# Substitutions in a nanobody against the toxin RelE

The target was the addiction module toxin RelE.

Target sequence: MRVIAKKTLRQFWERFPDAEDALKSWHAETEAAAWQTPAEVKAQFHSASIVKDSRVVFNICGNKYRLVVKISYKNGIVLIRFVGTHKEYDAVDVEVV

Starting nanobody, numbered sequentially along the chain: QVQLQESGGGLVQAGGSLRLSCAASGSTSNFDLMGWYRQAPGKEREFVAAIMADGSTSLRDSVKGRFTISRDNAKNTVYLQMNSLKPEDTAVYYCAAATEKDGRLKFYWGQGTQVTVSS

A model of the two together, with the target as the first chain:
């Protein structure tokens, strides 16, 4: 998959250094993946939540951080929509971010 | 209905530069993503560069440092500045734009513009 953009993840872990290794691992696994369905995402990331409108929510560092993406399976694209703390995520409408 | 119109392709010597432009019409919504793909004869279409509405970019590794992507959201236009061109960059370049429609991330494609780099 093509992740857009890694810079967004880097900017976040510069503020929250304990997220760096987990986000780098997520990015590497996602770029290497060839997901064609939400089920394949869930099979690789068991704690991921499949949401409406091609959205997926990942847990990073357990429950500390949330990563929200939009996926085009046909085009192999993963758009980063949100990365933040659990508290910040509680204020976000995941179905529209 | 969305239409994408590419311009700026052509023939250039190796080491030269070109600037591709792509204007979107038929929608007033900003696209989540605008970008460029390319296809050389006998090869699969490949990703070149993309830019999100927030200005975040992604480029194919082989073009990093040579190509720059930018967008003008007011004009719904994406640009690809291509510097230090190589014969391997020869391809038809397709503009892409993506937006959410009917609960899905929908892609729109231009008709393509030929870029030919001579040695």
């Amino acid at each position: 998959m093509r992740v857009i953009a890694k810079k967004t993840l880097r900017q976040f872990w510069e503020r929250f250094p304990d997220a760096e290794d987990a986000l780098k691992s997520w990015h590497a696994e996602t770029e290497a993946a060839a997901w064609q369905t939400p089920a394949e995402v869930k099979a690789q990331f068991h704690s991921a939540s499949i949401v409406k409108d091609s959205r997926v929510v990942f847990n990073i560092c357990g429950n500390k951080y949330r990563l929200v993406v939009k996926i085009s399976y046909k085009n192999g694209i993963v758009l980063i929509r949100f990365v933040g703390t659990h508290k910040e995520y509680d204020a976000v409408d995941v179905e529209v971010v | 209905q969305v239409q994408l119109q590419e311009s700026g392709g052509g023939l250039v010597q190796a080491g030269g530069s070109l600037r591709l432009s792509c204007a979107a019409s038929g929608s007033t919504s900003n696209f989540d993503l605008m970008g460029w793909y390319r296809q050389a004869p006998g090869k699969e279409r490949e990703f070149v560069a993309a830019i999100m509405a927030d200005g975040s970019t992604s480029l194919r590794d082989s073009v990093k440092g040579r190509f720059t992507i930018s967008r003008d959201n007011a004009k719904n236009t994406v640009y690809l500045q291509m510097n230090s061109l190589k014969p391997e960059d020869t391809a038809v370049y397709y503009c892409a734009a993506a937006t959410e429609k009917d609960g899905r991330l929908k892609f729109y494609w231009g008709q393509g513009t030929q870029v030919t780099v001579s040695s």

All structures and outcomes here were computed by a prediction model, and none was measured in an assay.

## Step 1: S58V+L105V+F107H

In the binder, S58 of CDR2 lay against target I4, while in CDR3 L105 rested on target L79 and F107 covered target S72, N75 and I77. If S58V+L105V+F107H were made, the prediction ran, binding would be severely compromised. The variant could not be placed reliably on the target. Lost hydrophobic contact may have been responsible, but no single substitution could be blamed, and the start remained the running best.

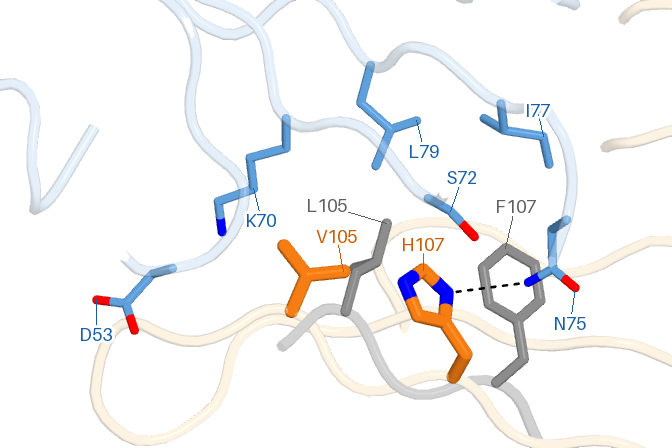
L105V and F107H near target S72, N75, I77 and L79, with old side chains in gray, new ones in orange and target residues in blue. In every panel, a dashed line is a polar contact in that particular model; the text counts only contacts that most of the models share.

## Step 2: S58T

S58T altered only the CDR2 serine beside target I4. Introduced into the running best, it produced a predicted loss in binding. Threonine still touched I4, so the contacts did not explain the result, although its branched side chain may have fitted less comfortably.

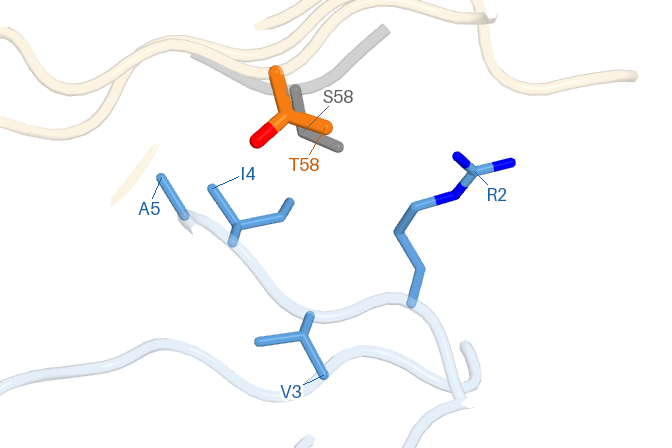
S58T beside target R2, V3, I4 and A5.

## Step 3: M52F+S56K+G103A

In CDR2, M52 sat on target I4 and S56 grazed target A5 and T8; in CDR3, G103 brushed target D53 and S54. The binder received M52F+S56K+G103A, and the computed outcome was a steep decline in binding. No dependable complex emerged. All three substitutions added bulk, so crowding was plausible, but this step could not locate it.

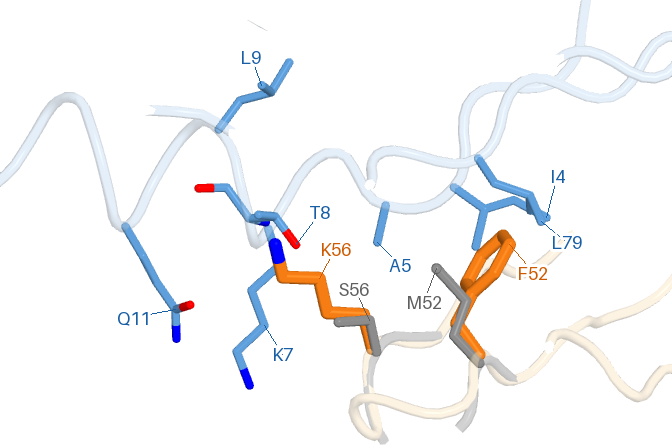
M52F and S56K, laid onto the earlier design's pose, near target I4, A5, T8 and L79.

## Step 4: D32L+S56M+L59N

D32 in CDR1 formed salt bridges with target K70 and R81. In CDR2, S56 skimmed target A5 and T8, and L59 just reached target R2. In the D32L+S56M+L59N variant, modelled binding was about as strong as in the running best, which was kept.

L32 only grazed target L79 and R81, M56 leaned on target K7, and N59 stayed marginal. Either the lost salt bridges were worth little, or the methionine contact made up for them.

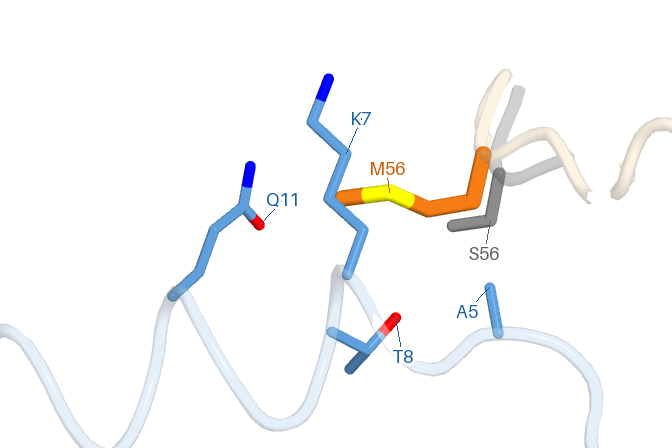
S56M near target A5, K7, T8 and Q11.

## Step 5: M52L

The binder's M52 made a hydrophobic contact with target I4. If M52L were made, binding would be expected to stay much the same. Leucine preserved that contact, though binder L33 lost its own with I4. An aliphatic side chain of similar size seemed an adequate substitute, but methionine stayed.

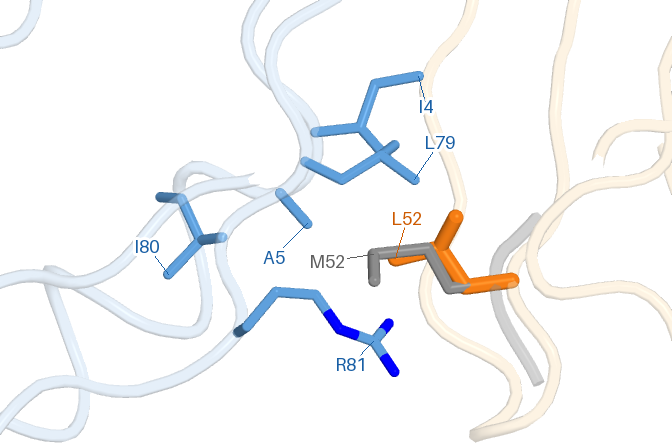
M52L near target I4, L79 and R81.

## Step 6: F107N

F107N removed the CDR3 ring that covered target S72, N75 and I77. Introduced into the running best, it produced a large loss in predicted binding. The model settled on no trustworthy arrangement. A small amide, with no other change to support it, probably could not replace the ring's broad contact.

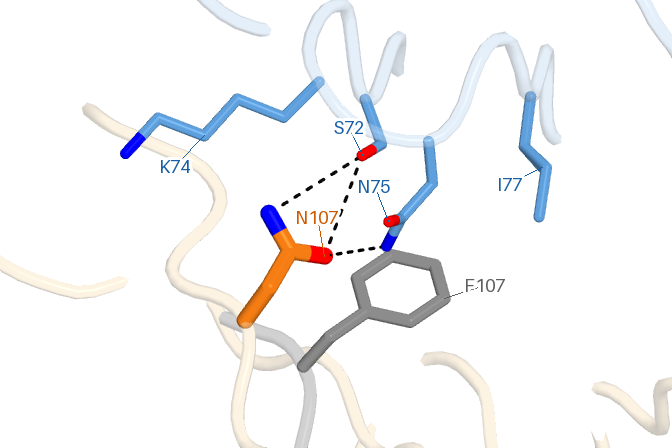
F107N near target S72, K74, N75 and I77.

## Step 7: L105N

L105 in CDR3 met target L79, leucine against leucine. The substitution L105N was made, and the predicted outcome was a sharp decline in binding. No reliable contacts could be read from the model. Because asparagine is close to leucine in size, polarity was the likelier problem: burying an amide against a hydrocarbon costs it hydrogen bonds to water.

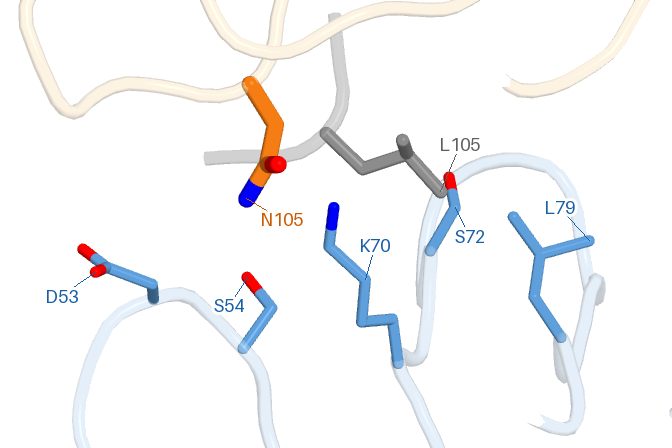
L105N, laid onto the earlier design's pose, near target K70, S72 and L79.

## Step 8: E100W

E100 in CDR3 paired with the positive charges of target R55 and K70, while lying near the negative target D53. In the E100W variant, computed binding was far weaker than in the running best. The binder's placement became uncertain. Losing the salt bridges and making room for an indole presumably outweighed any relief from repulsion.

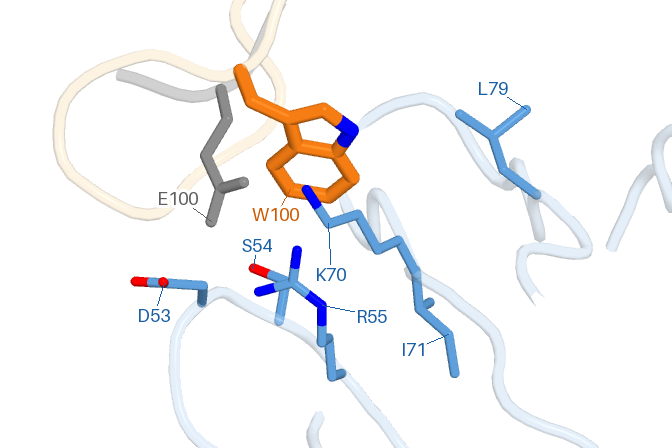
E100W near target D53, R55 and K70.

## Step 9: M52F

This step isolated one substitution from step 3, at the CDR2 methionine on target I4. If M52F alone were made, binding would be badly compromised, according to the prediction. Again no convincing complex formed. Since leucine had been tolerated, the rigid ring was probably too bulky, and it could have sufficed to cause the loss in step 3.

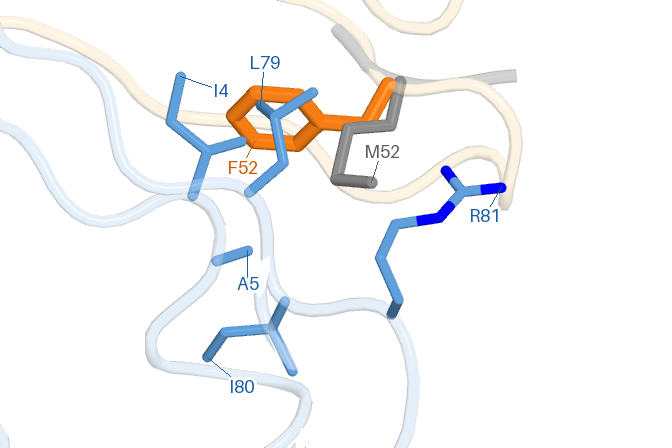
M52F, laid onto the earlier design's pose, near target I4, L79 and R81.

## Step 10: F107W

F107W enlarged the binder's ring over target S72, N75 and I77. Placed in the running best, it produced a loss in modelled binding. Tryptophan kept those contacts and added a hydrogen bond to S72. Elsewhere, the binder's framework residue F47 gained target I77, while its L33 lost target I4. The larger ring may have shifted the interface enough to outweigh the new bond.

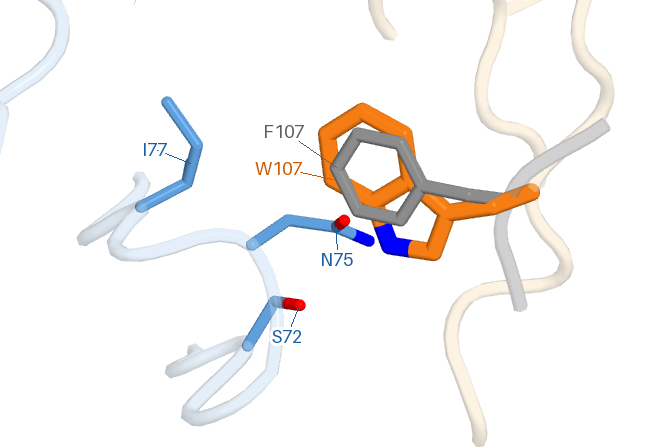
F107W against target S72, N75 and I77.

## Step 11: D32E

The binder's D32 bridged to target K70 and R81. It was lengthened by one methylene group with D32E, and the predicted outcome was an improvement in binding. E32 kept the salt bridge to K70, though not to R81, and lay against target K70 and L79; binder M52 also reached R81. The longer chain probably allowed close packing alongside charge pairing. This variant became the running best.

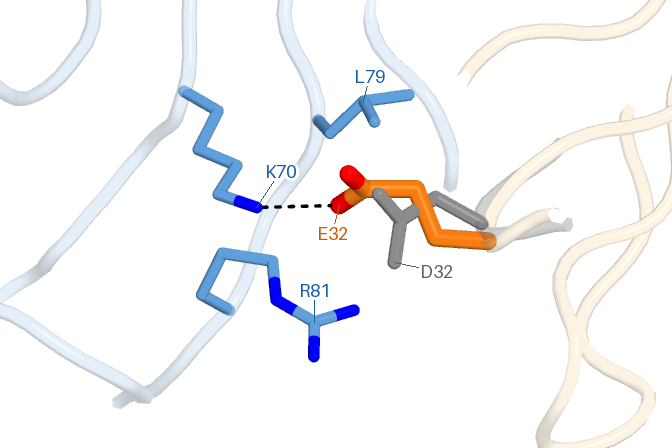
D32E near target K70, L79 and R81.

## Step 12: L105Q

The binder's L105 now touched target S72 as well as L79. In the L105Q variant, predicted binding was much weaker than in the running best. The model offered no credible docking. With a longer amide faring as poorly as asparagine had, the position appeared to need a nonpolar side chain.

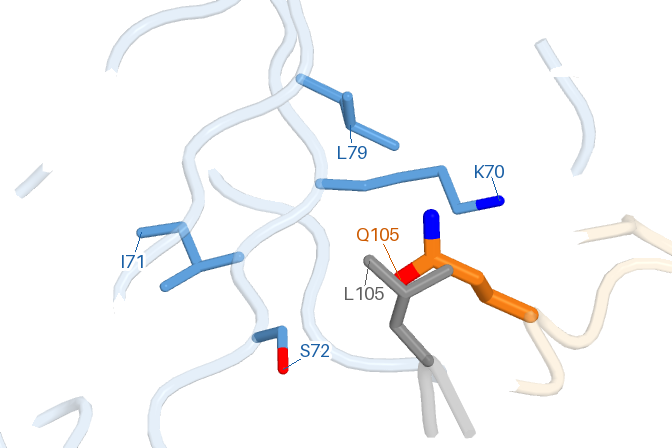
L105Q near target K70, I71, S72 and L79.

## Step 13: E32D+L33F+M52A

In CDR1, E32 engaged target K70 and L79, and L33 touched target I4 and L79; M52 in CDR2 met target I4 and R81. If E32D+L33F+M52A were made, binding would be expected to suffer.

D32 recovered its salt bridges with target K70 and R81, and F33 added target I77, but A52 scarcely reached I4. Undoing step 11 and shortening residue 52 probably both cost something, while the effect of L33F could not be separated.

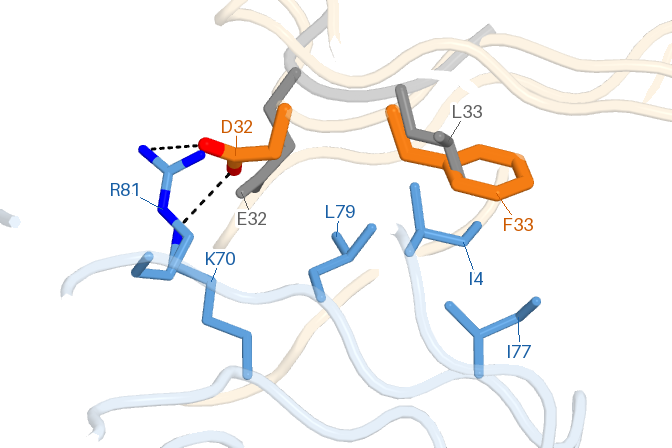
E32D and L33F near target I4, K70, I77, L79 and R81.

## Step 14: L59D+G103Y+F107S

The binder's L59 and G103 made only glancing contacts, the first with target R2 and the second with target D53 and S54, whereas F107 covered target S72, N75 and I77. Introduced into the running best, L59D+G103Y+F107S produced a computed loss in binding.

D59 remained peripheral, Y103 lay on target K52 with a backbone hydrogen bond to target S54, and S107 hydrogen-bonded to target S72 and N75. Other binder residues rearranged: L33 traded target I4 and L79 for I77, F47 lost I4, L105 reached target K70, and Y37 bonded to the backbone of N75. The new contacts may have partly offset the missing ring, as the loss was milder than with F107N.

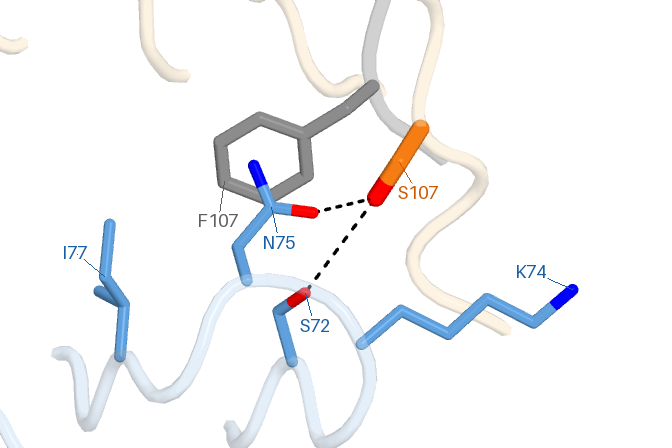
F107S near target S72, K74, N75 and I77.

## Step 15: D54N+S58D+F107L

In the binder, D54 of CDR2 had no lasting contact, S58 adjoined target I4, and F107 spanned target S72, N75 and I77. The change D54N+S58D+F107L was made, and the modelled outcome was a large decline in binding. N54 still had no partner, D58 only skirted target R2 through K6, and L107 kept N75 and I77 but lost S72. Removal of the ring was a plausible cause, though it was not isolated.

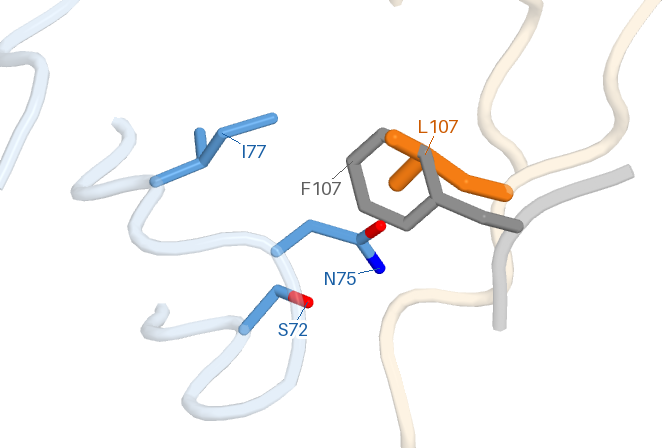
F107L against target S72, N75 and I77.

## Step 16: S56G

S56 in CDR2 hardly touched target A5 and T8. In the S56G variant, predicted binding was stronger than in the running best, and the substitution was carried forward. G56 merely brushed target I4 and A5, and binder E32 lost its contact with target L79, so the contacts did not explain the gain. Glycine may have eased the loop's backbone geometry in this sequence.

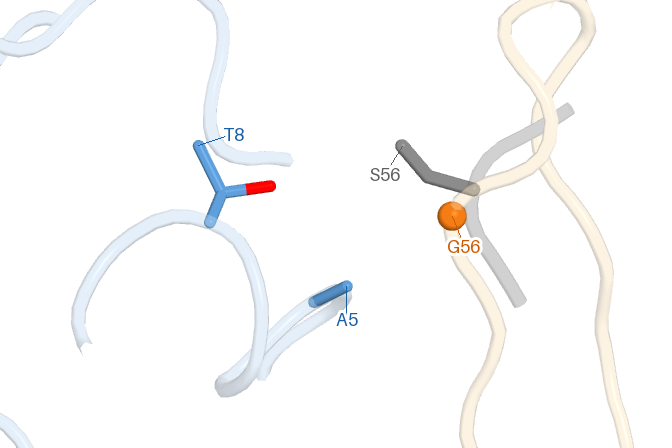
S56G near target A5 and T8.

## Step 17: T57G+S58D+G103Y

In CDR2, T57 grazed target I4 and A5 and S58 rested on I4; G103 in CDR3 now had a backbone hydrogen bond to target S54. If T57G+S58D+G103Y were made, the model indicated, binding would be improved, and all three joined the running best.

G57 stayed marginal, D58 formed a salt bridge with target R2, and Y103 kept the backbone bond while lying against target K52. Either new contact could have helped, but none of the substitutions was tested alone. S58D and G103Y had each appeared in a losing variant that also replaced F107, which showed why a combination's result should not be assigned to every member.

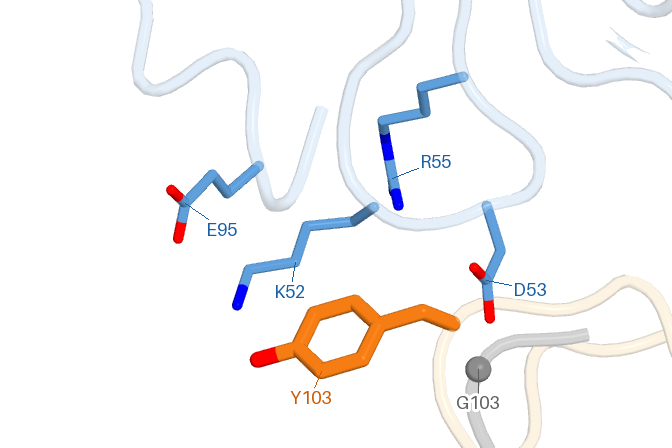
G103Y near target K52, D53, R55 and E95.

## Step 18: E100Y

E100Y replaced the CDR3 glutamate that bridged to target R55 and K70. Introduced into the running best, it produced a loss in predicted binding. Tyrosine lay against both residues but could not pair with their charges. Together with E100W, this suggested that the site favored a carboxylate over an aromatic surface.

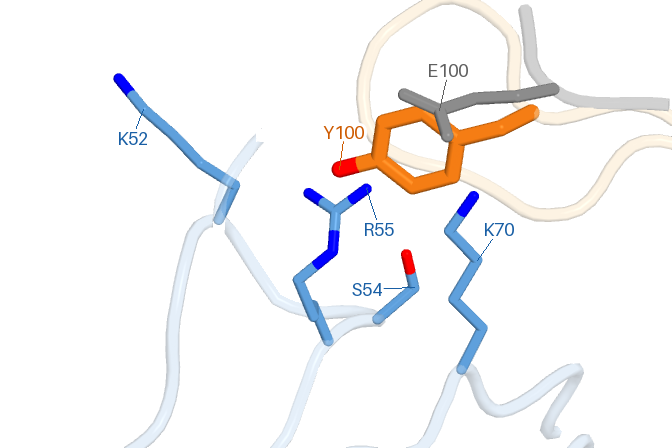
E100Y near target K52, S54, R55 and K70.

## Step 19: G56S

The binder's G56 lightly touched target I4 and A5. Serine was restored with G56S, and the computed outcome was essentially no change in binding, so glycine was retained. S56 grazed the same residues and target T8. The advantage seen in step 16 apparently depended on context, perhaps because the neighboring G57 now supplied flexibility.

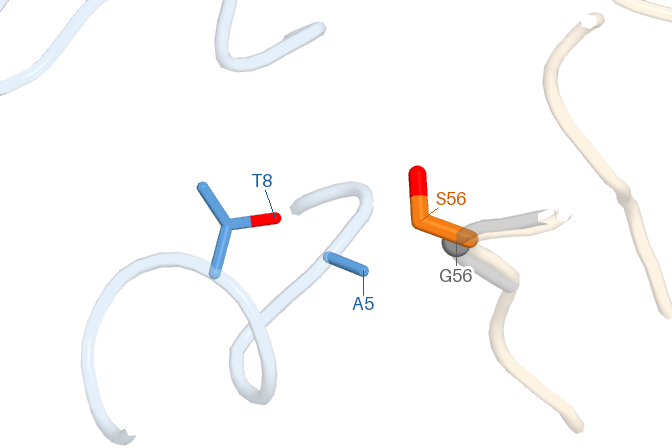
G56S near target A5 and T8.

## The overall best design

The best design carried D32E+S56G+T57G+S58D+G103Y and was predicted to bind far better than the start. In its confidently modelled interface, binder E32 bridged to both target K70 and R81, and binder R104 paired with target D53.

Final sequence: QVQLQESGGGLVQAGGSLRLSCAASGSTSNFELMGWYRQAPGKEREFVAAIMADGGGDLRDSVKGRFTISRDNAKNTVYLQMNSLKPEDTAVYYCAAATEKDYRLKFYWGQGTQVTVSS

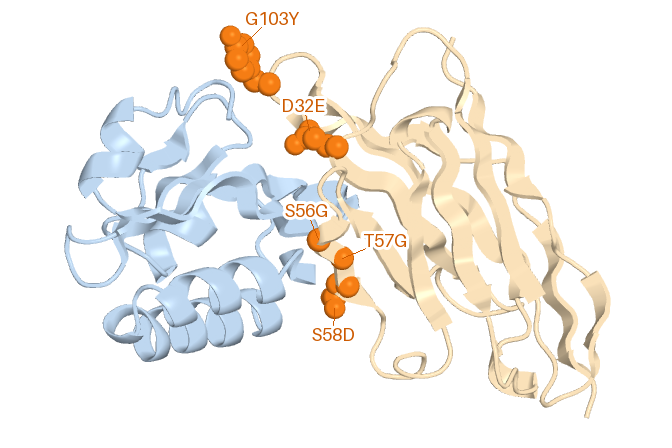
The whole final complex, with the target in pale blue, the binder in pale orange and the side chains that differ from the start as orange spheres.

## What RelE wants from a binder

The predictions favored nonpolar cover for the target's strand residues I4, I77 and L79, supplied by binder L33, F47, M52, L105 and F107. Position 52 suited methionine or leucine, position 105 leucine, and position 107 phenylalanine above every alternative tried.

Around that patch, they favored acidic binder residues facing the target's basic ones: E100 for R55 and K70, and E32 for K70 and R81. Binder D58 opposite target R2 and Y103 on target K52 were favored as a group with G57, while glycine at 56 helped before that group arrived and mattered little afterward.

The changes to avoid, by these predictions, were amides at 105, phenylalanine at 52, threonine at 58, aromatics in place of E100, and either shrinking or enlarging F107.